Side-chain edits to a minibinder against a bacterial ricin B lectin domain-containing protein

The starting design was an 80-residue minibinder modelled against a bacterial ricin B lectin domain-containing protein. All structures and binding outcomes were computed, and none was checked by experiment.

Target sequence: MNLKRFLCYGTACLMAMCVDVSQSAFAQQASGRLVRNLLSKKCLDVSGYPGTANGTPLILYDCETSDPDTDQRWRLTSRGFIINTLSGKCLDVSGYPGTANGTPLILYDCETSDPDTDQRWALTSRGFIKNQLSGKCIDIAGAPGQQNGAQLQLWDCELSGRNRDNNSITDQRWSW

Starting design: MRKLTPEERAKYLEFLDVLEVNGFPMELLFEKIIEITPDSDSGSSGDGDPIIRPVYKPKNKEAVLKAFFEWLEEQERKKQ

The binder's first helix lay across the target surface from Arg75 to Ile83, with binder Asp17 forming salt bridges to target Arg79 and Arg120. The binder's second strand paired with the target backbone at Leu123 and Ser125, and its second helix touched the target's N-terminal segment.

1. Glutamate in place of Gly23 and phenylalanine in place of Leu28 together gave a predicted gain. Loop residue Gly23 had only grazed target Phe26 and Arg75, whereas the glutamate packed against Arg75 and formed a salt bridge with it. Position 28 made no stable contact in either form. The new charge pair was a plausible cause, but the binder also shifted and neither edit was tested alone. Both were carried forward.

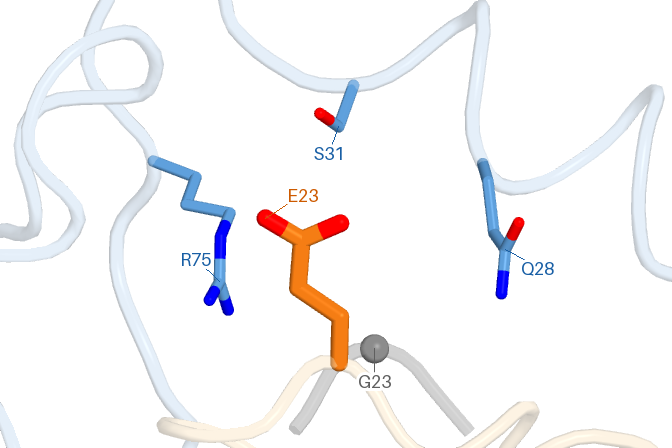
Glutamate in place of Gly23 near target Gln28, Ser31 and Arg75, with the old side chain gray, the new one orange and target residues blue. These views use one predicted model apiece and draw its polar contacts as dashes; a bond that most other predictions lack is treated as absent in the text.

2. With asparagine in place of Asp47, the candidate underperformed the best design so far in silico. The aspartate, in a loop, had no lasting target contact. The asparagine residue hydrogen-bonded to target Arg126 and Leu159 and packed against the latter. These added contacts did not explain the loss, and Asp47 stayed.

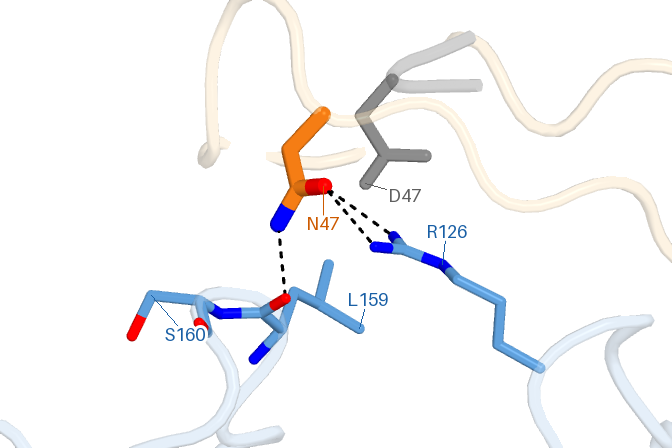
Asparagine in place of Asp47, with target Arg126, Leu159 and Ser160.

3. Leucine in place of Phe24 was predicted to bind worse. The loop phenylalanine had brushed target Phe6, while leucine made no persistent contact. The binder moved, and its Asp41 lost a salt bridge to target Lys130. The larger ring may have helped to seat the loop, and it was retained.

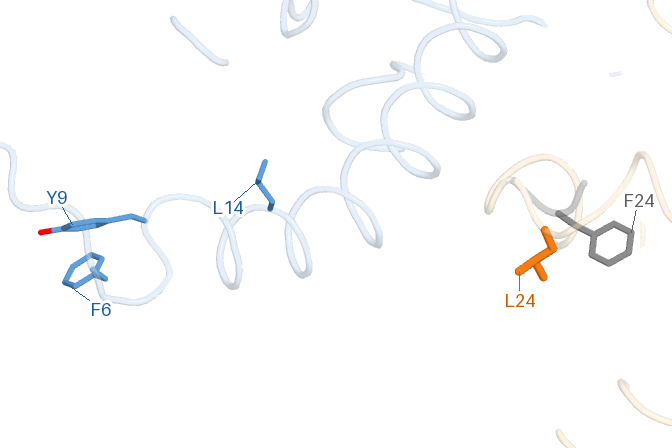
Leucine in place of Phe24, with target Phe6, Tyr9 and Leu14.

4. Glutamate in place of Asp17, combined with leucine in place of Glu23, left predicted binding about the same. The longer acid in the first helix kept the salt bridges to target Arg79 and Arg120 but no longer touched Thr112. Leu23 exchanged the salt bridge with target Arg75 for packing on Ile83 and Thr85. New packing may have offset the lost charge pair, though the edits could not be separated. Neither was adopted.

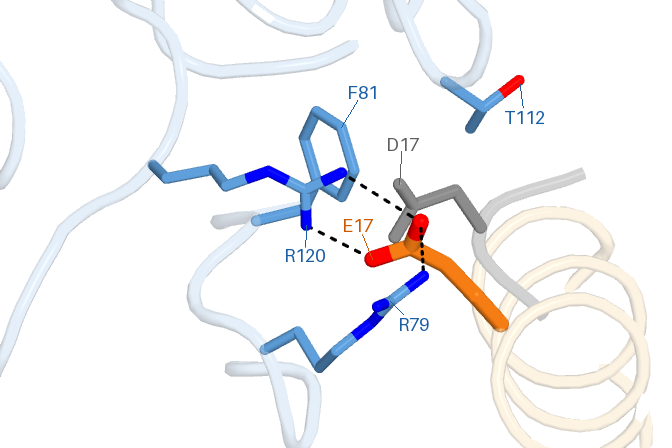
Glutamate in place of Asp17, with target Arg79, Phe81, Thr112 and Arg120.

5. For phenylalanine in place of Pro54, the predicted effect was positive. The proline, in the second strand, had rested on target Ser78, and the aromatic ring covered both Thr77 and Ser78. Phenylalanine offers more surface and generally suits a strand better than proline, and either property could have helped. This candidate became the best design so far.

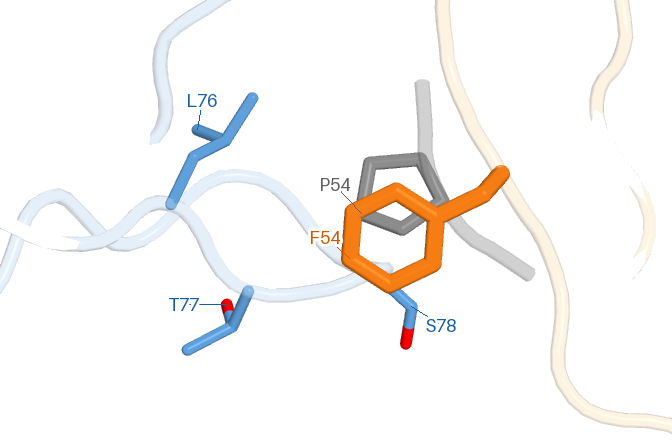
Phenylalanine in place of Pro54, with target Leu76, Thr77 and Ser78.

6. Isoleucine in place of Leu72 was neutral in silico. Neither side chain engaged the target from this position in the second helix, consistent with a tolerated exchange of similar hydrophobic residues. Leu72 was kept.

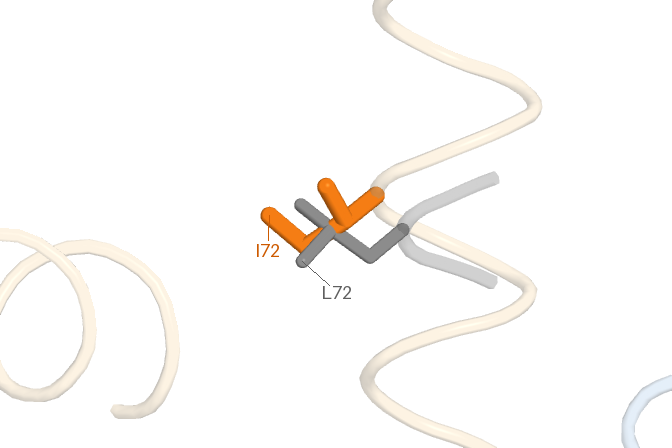
Isoleucine in place of Leu72, with no target residue near enough to be drawn.

7. Glutamates in place of both Leu13 and Leu19 produced a large predicted loss. Glu13 preserved the leucine's packing on target Arg79 and added a salt bridge, while position 19 had no regular contact before or after. The contacts therefore offered no explanation. Charging two hydrophobic positions may have disturbed how the first helix sat within the binder. Both leucines remained.

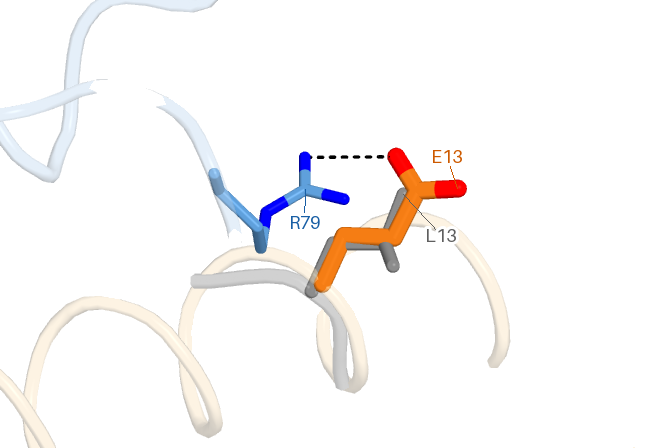
Glutamate in place of Leu13, with target Arg79.

8. Threonine in place of Pro50 made the candidate more likely to bind, by the model. Both residues paired with the backbone of target Ser125 from the second strand, but threonine added hydrogen bonds to that serine through its own backbone and hydroxyl. Unlike proline, it has a backbone NH to donate, which probably suited the strand pairing. As the binder shifted, its Asn22 and Phe24 also met target Leu3 and Leu7, respectively. The edit was carried forward.

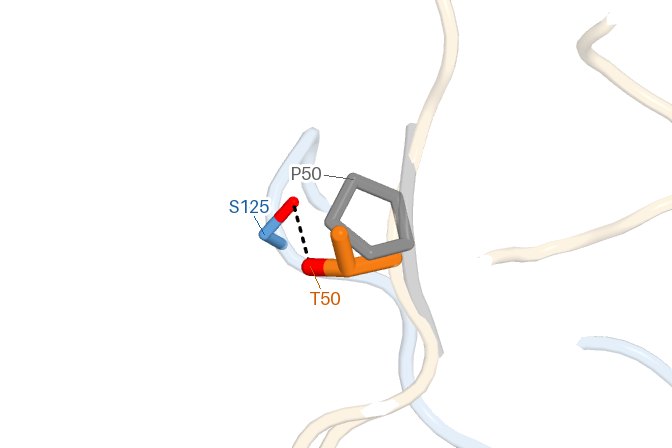
Threonine in place of Pro50, with target Ser125.

9. Phenylalanine in place of Ile51 was predicted to bind far worse than the best design so far. Isoleucine had packed on target Ala122, whereas the ring lay against Thr124. The binder shifted and lost distant contacts, including the salt bridge from its Glu23 to target Arg75. The ring apparently fitted the paired strands poorly, and Ile51 was retained.

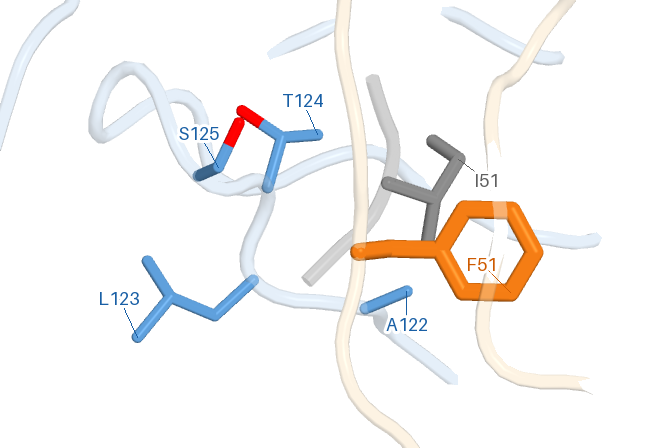
Phenylalanine in place of Ile51, with target Ala122 through Ser125.

10. Aspartate in place of Glu74 brought no appreciable predicted change. The glutamate had reached from the second helix to target Arg5, and the shorter acid lost this salt bridge. The pair thus appeared to contribute little. The edit was not adopted.

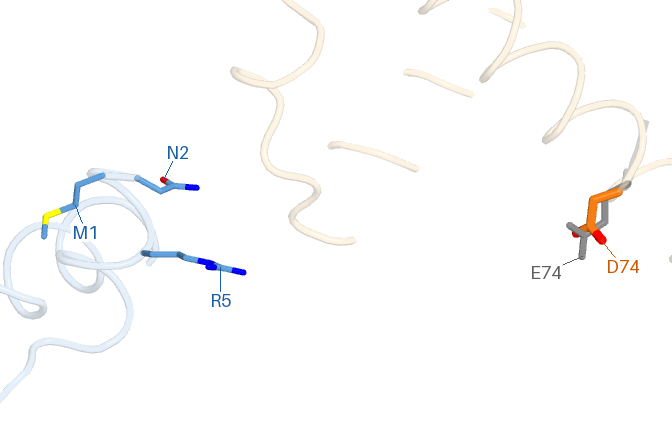
Aspartate in place of Glu74, with target Met1, Asn2 and Arg5.

11. With leucine in place of Glu20, the predicted effect was strongly negative. From the first helix, the glutamate had packed on target Thr77 and Ser78, hydrogen-bonded to the side chain and backbone of Ser78, and bonded to Arg75 through its own backbone. The candidate could not be placed reliably on the target, so its contacts were unknown. Leucine's side chain cannot form hydrogen bonds, which suggested that the bonds to Ser78 anchored the helix. Glu20 stayed.

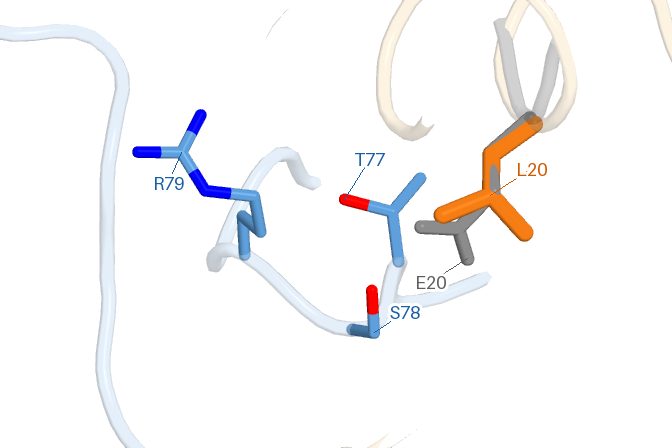
Leucine in place of Glu20, overlaid on the earlier design's pose, with target Thr77, Ser78 and Arg79.

12. A candidate with phenylalanine in place of Asp49 and valine in place of Ile51 underperformed by a wide margin in silico. The aspartate, just before the second strand, had hydrogen-bonded to target Thr124, Ser125 and Arg126. Phenylalanine replaced that network with packing on target Arg126, Phe128 and Leu159, while the smaller valine only skimmed target Ala122 and its neighbors. Either the lost polar bonds or the looser strand packing could have been responsible. Both edits were discarded.

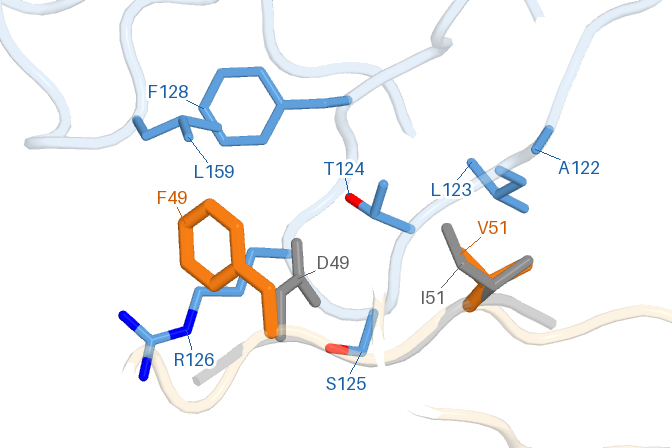
Phenylalanine in place of Asp49 and valine in place of Ile51, with target Ala122 through Arg126, Phe128 and Leu159.

13. Threonine in place of Ile52, together with tyrosine in place of Phe54, gave a predicted loss. Ile52 had paired with the backbone of target Leu123 and packed on Ser125, but threonine made only glancing contact with Leu123. Tyrosine kept the contact with target Ser78 and lost that with Thr77. The more polar pair seemed to hold the strand less well, although their separate effects were unresolved. Neither was kept.

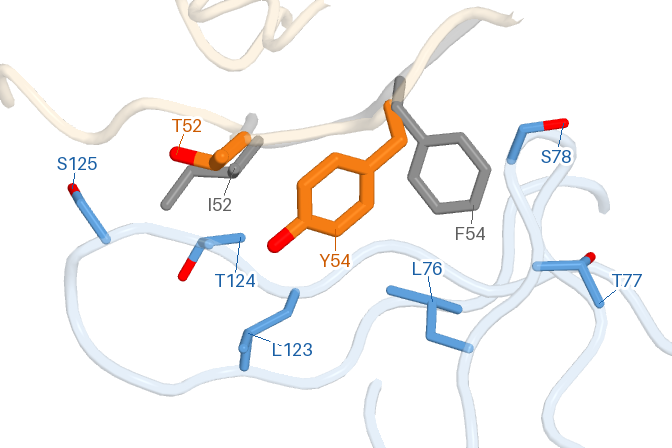
Threonine in place of Ile52 and tyrosine in place of Phe54, with target Leu76 through Ser78 and Leu123 through Ser125.

14. Tyrosine in place of Trp71 performed on a par with the best design so far in silico. By this stage the tryptophan, in the second helix, no longer held a stable target contact, and tyrosine only brushed target Tyr9 and Thr11. This marginal position appeared to accept either ring, and Trp71 remained.

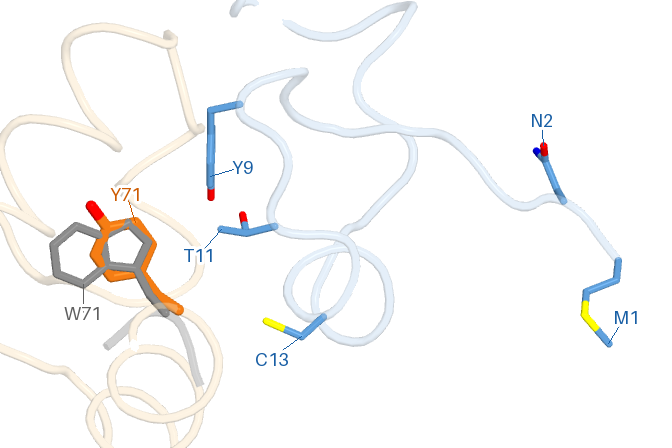
Tyrosine in place of Trp71, with target Met1, Asn2, Tyr9, Thr11 and Cys13.

15. Phenylalanine in place of Met26 made binding much less likely, by the model. Neither residue contacted the target consistently, yet nearby binder residues Asn22, Phe24 and Pro25 lost their packing on target Leu3, Leu7 and Phe26, respectively. The rigid ring may have reshaped the loop that presented them. Met26 was retained.

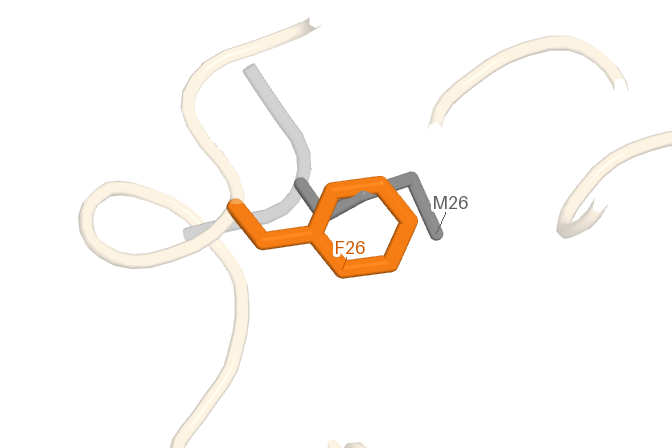
Phenylalanine in place of Met26, with no target residue near enough to be drawn.

16. Histidine in place of Thr50 left the prediction essentially unchanged. It kept the hydrogen bonds from the binder backbone to target Ser125 but lacked the one from threonine's hydroxyl. This suggested that the earlier gain at position 50 owed more to replacing proline than to adding a hydroxyl. Thr50 stayed.

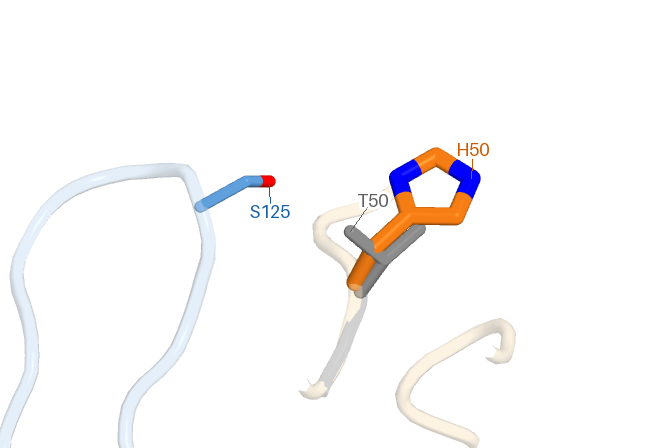
Histidine in place of Thr50, with target Ser125.

The best design overall was candidate 8, which differed from the start by Glu23, Phe28, Thr50 and Phe54. It was predicted to bind far better than the starting design, with a confidently modelled interface.

Final design: MRKLTPEERAKYLEFLDVLEVNEFPMEFLFEKIIEITPDSDSGSSGDGDTIIRFVYKPKNKEAVLKAFFEWLEEQERKKQ

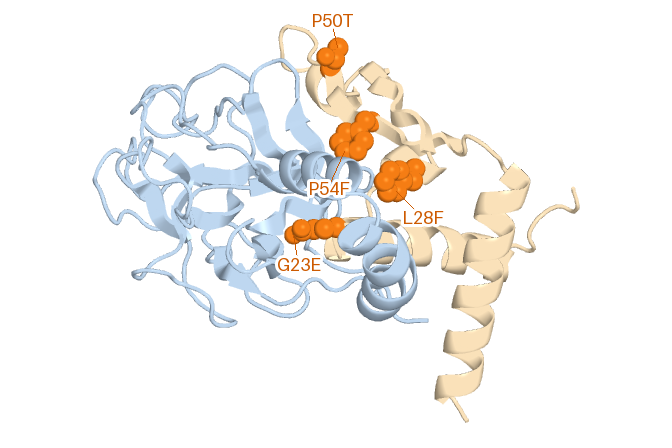
The final complex, with the target pale blue, the binder pale orange and the side chains that differ from the start as orange spheres.

Against this target, the predictions favored a helix and a paired strand acting together. In the helix, they favored a hydrogen-bonding glutamate at binder position 20, facing target Ser78. An acid at 17 faced target Arg79 and Arg120, and Val21 packed on target Ile83, Cys110 and Thr112, though neither feature was tested by removal. Glutamate or leucine at 23 appeared workable, each tested only alongside another edit.

Along target Ala122 to Arg126, the favored arrangement was a hydrogen-bonding aspartate at binder position 49, a residue with a free backbone NH at 50, and isoleucines at 51 and 52. The evidence for 49 and 52 came only from paired edits. Phenylalanine at 54 suited target Thr77 and Ser78, and the binder loop fared better with Phe24 and Met26. Positions 71, 72 and 74 tolerated conservative edits.

The predictions disfavored leucine at 20 or 24, phenylalanine at 26 or 51, asparagine at 47, proline at 50 or 54, and charging Leu13 and Leu19 together. An added salt bridge or hydrogen bond did not by itself ensure a predicted gain.